# Minibinder variants against an Algiphilus ABC transporter substrate-binding protein

The target is an ABC transporter substrate-binding protein from *Algiphilus* sp.; the chain shown may be one domain of it. The binder is a 65-residue minibinder built from three helices. Each variant is compared with the reference, meaning the best design so far. Both the structures and the effects of each swap are inferred from a structure prediction model's view of the interface; nothing here is measured.

Target: MMAKTSLPSRRLLLGAVLGLWLVYATPSVSAPSPSAPADGAAAAPDDNAVAATQVVESFQAALIRAAAEAQCAARVAPLSAAVAELFDIPGIARQVLRRQWGTLDPSARRRFAAALQELTVLGFATRFTARAAVFSPAEVQRRQGDRILVNSALQRPDDAPVRFSYLLAARNDGWAIQNVVVAGVSELSLRSAQYGDLVEREGFDALMGRMNEEIKETRALCE

Starting design: SEEDEEKAEMMERMTKNYLVKYKLMKKFDGPEKAEAFKDAFEPMMEFLKKIDFKEFKEFYGLFFP

Predicted complex (target, then binder):
Amino acid sequence: MMAKTSLPSRRLLLGAVLGLWLVYATPSVSAPSPSAPADGAAAAPDDNAVAATQVVESFQAALIRAAAEAQCAARVAPLSAAVAELFDIPGIARQVLRRQWGTLDPSARRRFAAALQELTVLGFATRFTARAAVFSPAEVQRRQGDRILVNSALQRPDDAPVRFSYLLAARNDGWAIQNVVVAGVSELSLRSAQYGDLVEREGFDALMGRMNEEIKETRALCE
Amino acid sequence: SEEDEEKAEMMERMTKNYLVKYKLMKKFDGPEKAEAFKDAFEPMMEFLKKIDFKEFKEFYGLFFP
């Protein structure tokens, strides 16, 4: 029987690409959602649903404005401002480190959160390069307690849409983004698995060294 | 052609991002994990090189939306 090495189907290729994303960001193929609720139905329309979608749409506008800059370096400042305003970085940082978070003093927590914020900004600056693209209207998919899941899709000329999902968490003065899932992949969830393993094996200072080196190398990609 | 040049730029961007991750994995996560990552990445890039530009852009947009 002849075995053919032919071009695989689009479904197999998509699976391979998504699998490579998991390997590319971490050796683990598992991508757990840190705070995904089991199931939720949309409640009656209210101010929380409107506020959550407005946060998402503000971030989407910032992404589109930044992508209009041809140079990656020019995207960093506006994205830094948007992430600082719209993301719950302290909450994300706590959730990324999970049980190791409790072992950190306030100075270590601040250093980790700052490094994570920088990597989040650089991740969007280097990877979100859409041209002539628009986001579909942001829609609440699910809400549960103090979490809201908002869905949208990036519509690009002549290309398939890319799904974007946003997990928002309540805070004192509204809503903030706690996770962004692009095409089924969350960078923050992948970092959580990777960082937890590294802290357990080599300690927190090794993690900070890894993060600082990634910041340096990723900035060089932007230059 | 214009499409060939654009695809080459996109592939270069993928390769540069890959090399950063490979370097970090080799230094911090161990050579076995870094080699497994390389063994997955290189065949994927060989495949992407051979498909047409429209199909390539669809896969590229999963990495760089």

In the starting model, helix 1 lies along a charged stretch of the target. Binder Lys23 and Lys27 form salt bridges with target Glu217 and Glu213, and binder Asp29 forms one with target Arg210. Between these charges, binder Val20, Leu24 and Phe28 pack against the same stretch. Helix 2 places Phe37, Phe41 and Met44 on target Leu20, while its Lys33 pairs with target Asp197. On helix 3, Glu58 pairs with target Arg10, Phe59 meets target Leu13, and Phe63 rests on target Val17 and Leu20. At the C-terminus, Phe64 covers target Arg127. Pro65 sits against target Val162 and Phe164, and its backbone hydrogen-bonds to the backbone of target Thr129 and Ala130.

## 1. Lys23→Tyr/Met44→Leu/Phe64→Met/Pro65→Glu

When Lys23→Tyr/Met44→Leu/Phe64→Met/Pro65→Glu is introduced into the reference, predicted binding is far weaker. In the reference, Lys23 pairs with target Glu217, Met44 covers target Leu20, Phe64 covers target Arg127 and Pro65 lies against target Val162 and Phe164. The model gives the variant no placement it can stand behind. Losing the lysine's charge and putting a glutamate beside hydrophobic residues may both hurt, but the four swaps can't be separated. The reference stays.

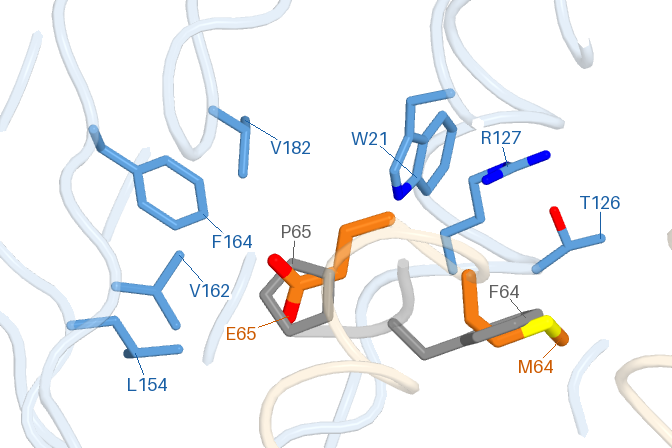
Pro65→Glu and Phe64→Met laid onto the reference pose, with the old side chains gray, the new ones orange and target residues, including Arg127, Val162 and Phe164, blue. The close-ups each come from a single predicted structure, whose polar contacts are dashed; the text counts only contacts that most of the models share.

## 2. Val20→Arg

For the Val20→Arg variant, we'd expect binding to be much weaker than the reference's. Val20, on helix 1, packs against target Glu217 and Leu221. No reliable pose emerges with arginine there. Arginine could in principle pair with Glu217, but it is large and charged, and probably suits the ground beside Leu221 poorly. The reference stays.

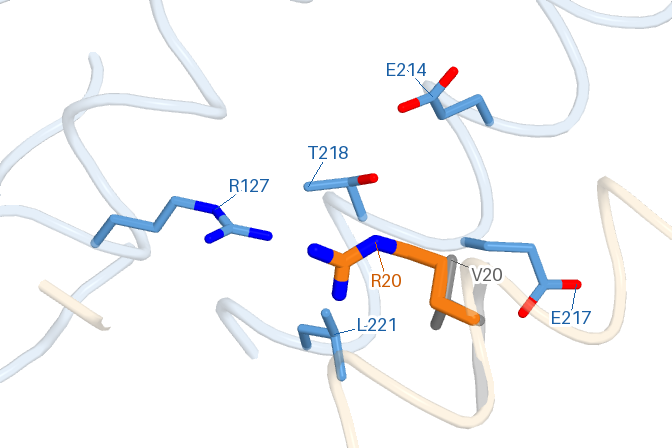
Val20→Arg laid onto the reference pose, near target Glu217 and Leu221.

## 3. Lys16→Arg/Leu24→His/Phe59→Pro/Phe64→Met

After Lys16→Arg/Leu24→His/Phe59→Pro/Phe64→Met, the binder is predicted to hold on to the target far more loosely than the reference does. Lys16 only grazes target Leu221, but Leu24 packs on target Glu213 and Glu214, Phe59 on target Leu13 and Phe64 on target Arg127. The model can't place the variant with confidence. Proline fits badly inside a helix, so Phe59→Pro is a plausible culprit, though not an isolated one. The reference stays.

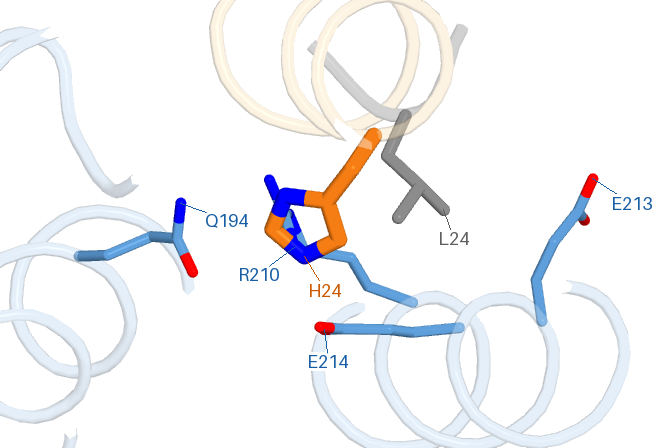
Leu24→His laid onto the reference pose, near target Glu213 and Glu214.

## 4. Pro65→Val

Judged against the reference, Pro65→Val is predicted to confer much diminished binding to the target. Pro65 has backbone hydrogen bonds to target Thr129 and Ala130 and packs on Val162 and Phe164. Val65 keeps Phe164 but moves to Phe128 and Leu154, and its backbone now bonds to target Arg127 and Arg156. Since valine is also hydrophobic, the penalty may come from the changed backbone pairing rather than from lost greasiness. The reference stays.

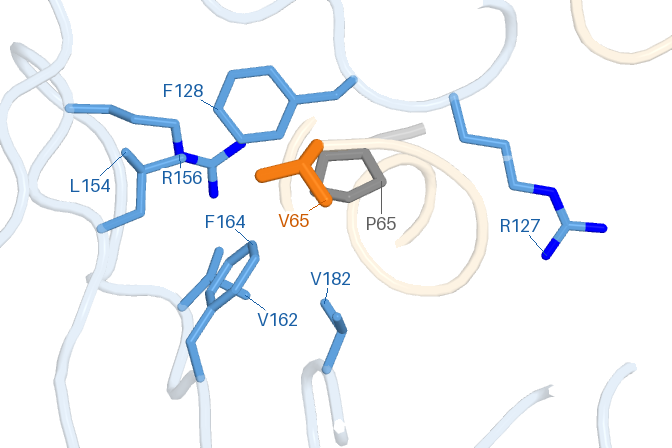
Pro65→Val, with target Arg127, Phe128, Leu154, Arg156 and Phe164 among the residues drawn.

## 5. Ala40→Leu

Predicted effect on affinity, Ala40→Leu: detrimental, though less severely than in the variants above. Ala40 sits in helix 2 and makes only slight contact with target Leu20. Leu40 packs on target Gly19 instead, and elsewhere binder Glu58 loses its packing on target Ala160. The larger side chain may simply be too bulky for this spot; the contacts alone don't settle it. The reference stays.

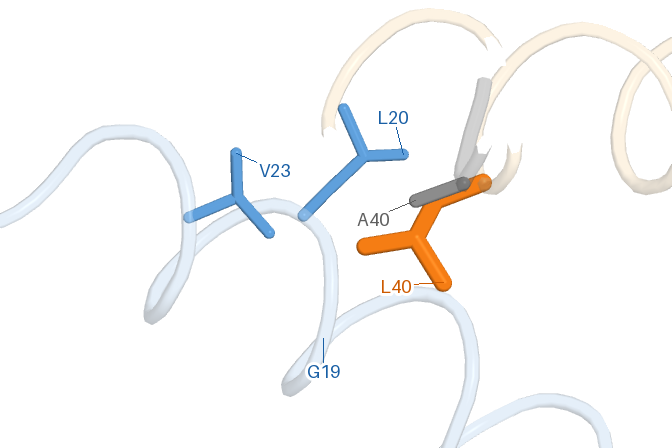
Ala40→Leu, near target Gly19, Leu20 and Val23.

## 6. Phe28→Asp/Leu62→Ile/Phe63→Trp/Pro65→Ser

Once Phe28→Asp/Leu62→Ile/Phe63→Trp/Pro65→Ser is in the sequence, affinity is expected to be far lower. Phe28 packs on target Gly209, Arg210 and Glu213, Phe63 on target Val17 and Leu20, and Pro65 on target Val162 and Phe164; Leu62 contributes little. The variant has no trustworthy pose. Asp28 would bring a negative charge near Glu213, a likely problem, but the swaps came as a set. The reference stays.

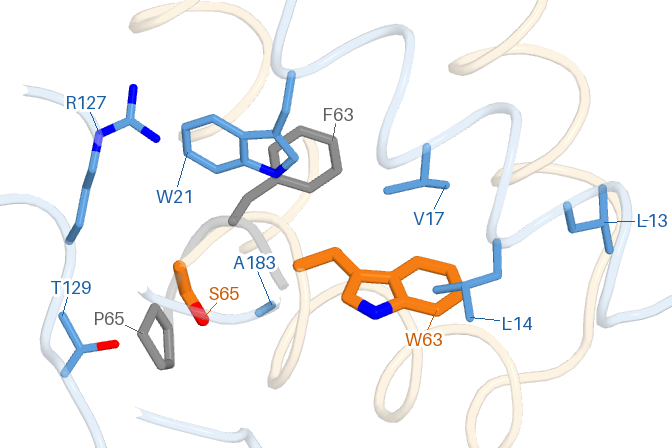
Pro65→Ser and Phe63→Trp laid onto the reference pose, near target Val17, Trp21 and Thr129.

## 7. Lys16→Gln/Asp29→Asn/Phe59→Trp/Pro65→Glu

When Lys16→Gln/Asp29→Asn/Phe59→Trp/Pro65→Glu is introduced into the reference, binding is predicted to be far weaker. Lys16 has little to lose at target Leu221. Asp29, however, holds a salt bridge with target Arg210, Phe59 packs on target Leu13, and Pro65 anchors the C-terminus. The model offers no dependable arrangement for the replacements. Asparagine has no charge to offer Arg210, which may explain part of the loss. The reference stays.

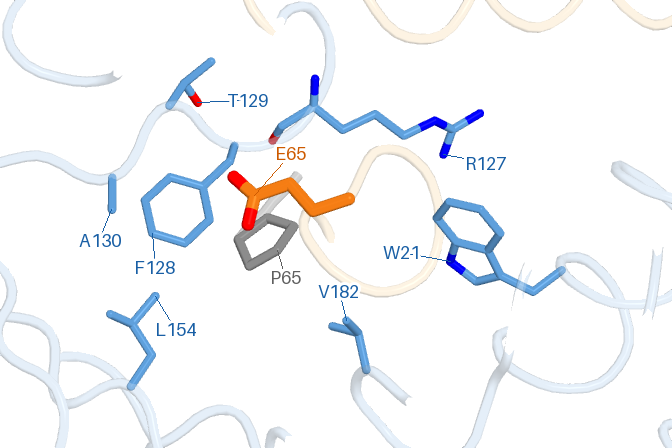
Pro65→Glu laid onto the reference pose, near target Phe128, Thr129 and Ala130.

## 8. Asn17→Thr/Phe28→Leu/Lys57→Gly/Phe63→His

For the Asn17→Thr/Phe28→Leu/Lys57→Gly/Phe63→His variant, we'd expect binding to be much weaker than the reference's. Asn17 touches target Arg127 and Leu221 only lightly. Phe28 packs on target Gly209, Arg210 and Glu213, Lys57 on target Asp159, and Phe63 on target Val17 and Leu20. How the new side chains sit remains unclear. Histidine is more polar than phenylalanine and so probably less at home beside Val17 and Leu20, but no single swap can be blamed. The reference stays.

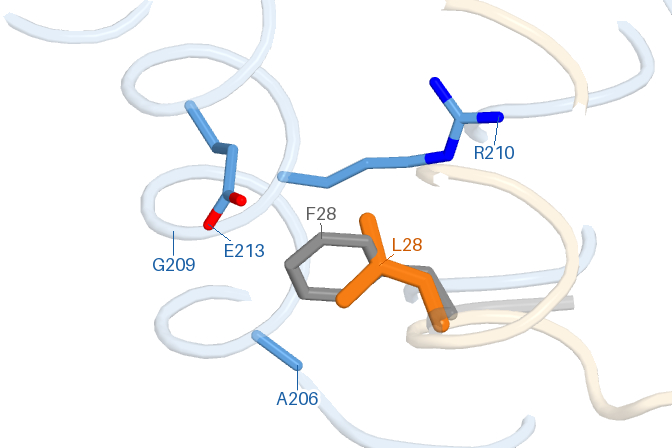
Phe28→Leu laid onto the reference pose, near target Gly209, Arg210 and Glu213.

## 9. Lys33→Val

After Lys33→Val, the binder is predicted to hold on to the target far more loosely than the reference does. Lys33 forms a salt bridge with target Asp197; uncharged Val33 cannot, and finds no lasting contact of its own. The whole pose shifts: binder Phe37 trades target Val23 for Trp21, and Phe59 trades Leu13 for Leu14. Losing the charge pair is the likeliest cause. The reference stays.

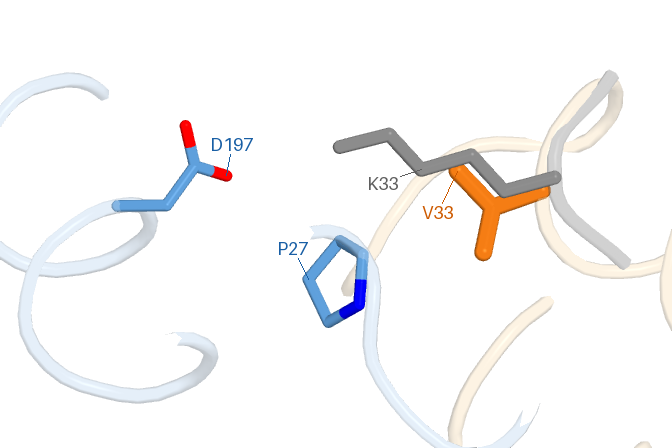
Lys33→Val, with target Pro27 and Asp197 drawn.

## 10. Phe64→Glu

Judged against the reference, Phe64→Glu is predicted to confer much diminished binding to the target. Phe64 packs on target Arg127. A glutamate might seem attractive beside an arginine, yet the model finds no convincing pose for it. One inference is that the broad aromatic surface matters more here than an opposite charge. The reference stays.

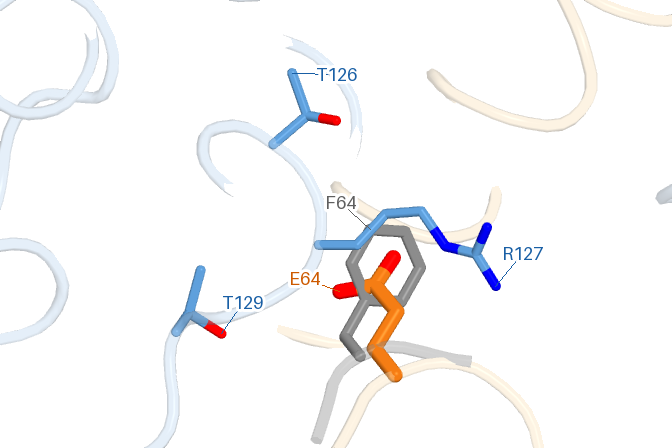
Phe64→Glu, near target Thr126, Arg127 and Thr129.

## 11. Phe28→Tyr

Predicted effect on affinity, Phe28→Tyr: beneficial. Phe28 packs on target Gly209, Arg210 and Glu213. Tyr28 still packs on Gly209 and Arg210, adds Leu198, hydrogen-bonds to Glu213, and its backbone hydrogen-bonds to target Arg201. Tyrosine keeps the aromatic ring and adds a polar hydroxyl, which probably suits this mixed surface. Tyr28 is carried forward in the new reference.

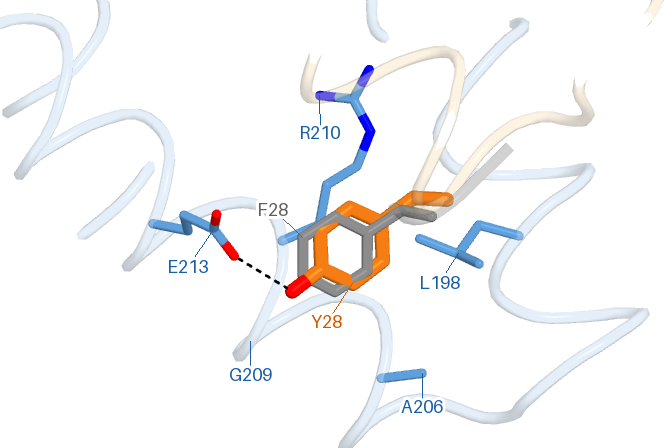
Phe28→Tyr, near target Leu198, Gly209, Arg210 and Glu213.

## 12. Tyr28→Asn/Glu58→Met/Phe59→Tyr/Gly61→Arg

Once Tyr28→Asn/Glu58→Met/Phe59→Tyr/Gly61→Arg is in the sequence, affinity is expected to be far lower. Tyr28 has the contacts just described, Glu58 pairs with target Arg10, Phe59 packs on target Leu14, and Gly61 lies lightly against target Arg156 and Val162. The model can't settle the variant. Arg61 would put a positive charge near Arg156, which may repel it, but the joint result isolates nothing. The reference stays.

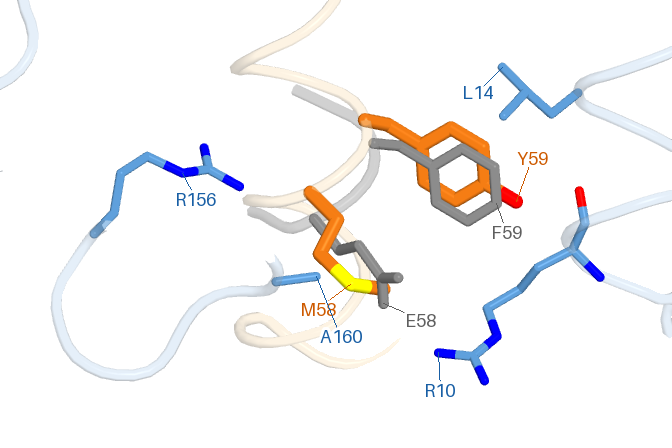
Phe59→Tyr and Glu58→Met laid onto the reference pose, near target Arg10, Leu14 and Ala160.

## 13. Asn17→His

When Asn17→His is introduced into the reference, predicted binding is improved. Asn17, on helix 1, has only slight contact with target Thr126 and Leu221; His17 packs properly on Leu221. The larger, ring-bearing side chain probably covers more of the leucine. His17 joins Tyr28 in the new reference.

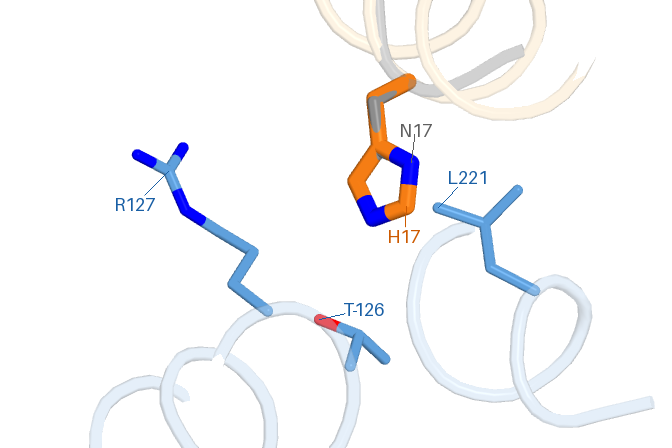
Asn17→His, near target Thr126, Arg127 and Leu221.

## 14. Leu24→Lys

For the Leu24→Lys variant, we'd expect binding to be much weaker than the reference's. Leu24 packs on target Glu213 and Glu214. Lysine looks like a natural partner for two glutamates, yet its modelled position is not reliable. Perhaps leucine's hydrophobic packing is worth more here than another positive charge. The reference stays.

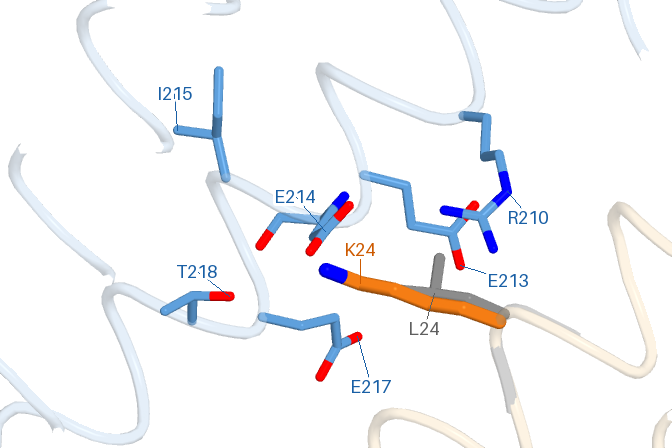
Leu24→Lys laid onto the reference pose, near target Arg210, Glu213 and Glu214.

## 15. Phe63→Tyr

After Phe63→Tyr, the binder is predicted to hold on to the target about as tightly as the reference does. Phe63 packs on target Val17, Leu20 and Trp21. Tyr63 keeps Trp21 and gains Arg127, but gives up Val17 and Leu20; the backbone hydrogen bond to Arg127 survives. These gains and losses may roughly cancel. The reference stays, with Phe63.

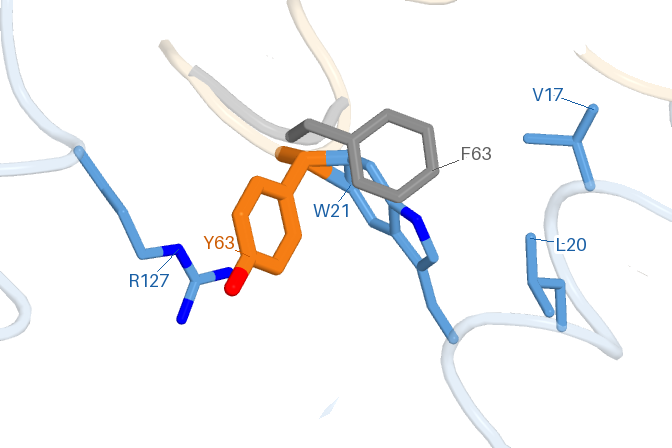
Phe63→Tyr, near target Val17, Leu20, Trp21 and Arg127.

## 16. Lys21→Glu/Met44→Phe/Glu58→Asn/Gly61→Tyr

Judged against the reference, Lys21→Glu/Met44→Phe/Glu58→Asn/Gly61→Tyr is predicted to confer improved binding to the target. Lys21 packs on target Trp21; Glu21 instead forms a salt bridge with target Arg210 and a hydrogen bond to Gln194, despite sitting near like-charged Glu214. Phe44 packs on target Leu13 and Val17, where Met44 had Val17 and Leu20. Asn58 hydrogen-bonds to the backbone of target Ala160, and Tyr61 packs on target Arg156 and Asp159, where glycine had little reach. The new polar and aromatic contacts plausibly help together, but their shares are unknown. All four swaps are carried forward.

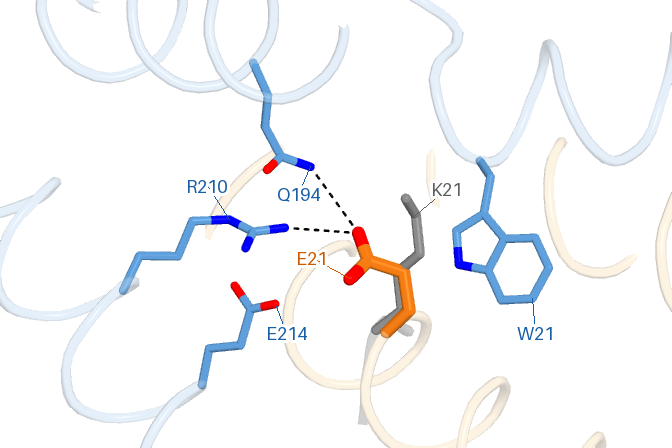
Lys21→Glu, near target Trp21, Gln194, Arg210 and Glu214.

## 17. His17→Glu/Lys33→Ala/Phe37→Trp/Phe59→Gln

Predicted effect on affinity, His17→Glu/Lys33→Ala/Phe37→Trp/Phe59→Gln: strongly detrimental. His17 packs on target Thr126, Arg127 and Leu221, Lys33 pairs with target Asp197 and packs on Tyr24, Phe37 packs on target Leu20 and Trp21, and Phe59 on target Arg10. None of the replacements has a dependable position. Alanine cannot replace the lysine's charge, a likely contributor among the four. The reference stays.

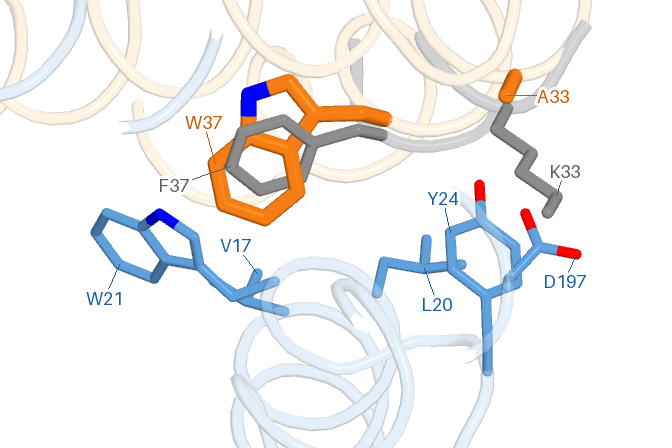
Phe37→Trp and Lys33→Ala laid onto the reference pose, near target Leu20, Trp21, Tyr24 and Asp197.

## The final design

The best design overall is the reference from variant 16. It carries His17, Glu21, Tyr28, Phe44, Asn58 and Tyr61, and is predicted to bind far better than the starting design.

Final design: SEEDEEKAEMMERMTKHYLVEYKLMKKYDGPEKAEAFKDAFEPFMEFLKKIDFKEFKNFYYLFFP

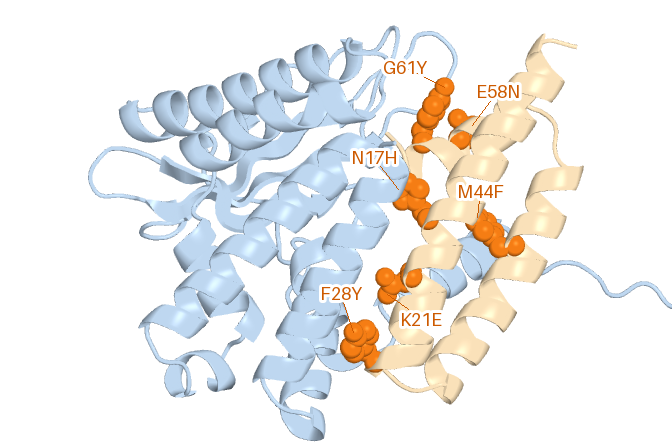
The whole final complex, with the target pale blue, the binder pale orange and the side chains that differ from the start as orange spheres.

## What this target wants from a binder

The predictions favor a helix 1 that mixes charge with hydrophobic packing. Lys23 and Lys27 answer target Glu217 and Glu213, while Asp29 and probably Glu21 answer Arg210. Val20 and Leu24 are best left hydrophobic: a positive charge at either is predicted to cost a lot, even with glutamates nearby. Position 28 favors tyrosine, and position 17 a histidine that can cover target Leu221.

On helix 2, Lys33 should keep its charge for target Asp197, and Ala40 should stay small. Phe37 and Phe44 cover the target's hydrophobic patch around Leu13, Val17, Leu20 and Trp21, though Phe44 was only tested alongside other swaps. Phe63 serves the same patch from helix 3, where tyrosine is predicted to do equally well. Asn58 and Tyr61 look useful, with the same caution about shared credit.

At the C-terminus, the predictions favor an aromatic Phe64 over target Arg127 and an unchanged Pro65; every variant that alters Pro65 is predicted to fare much worse, including the valine swap made alone. The main things to avoid are charges in hydrophobic contacts and the loss of existing salt bridges.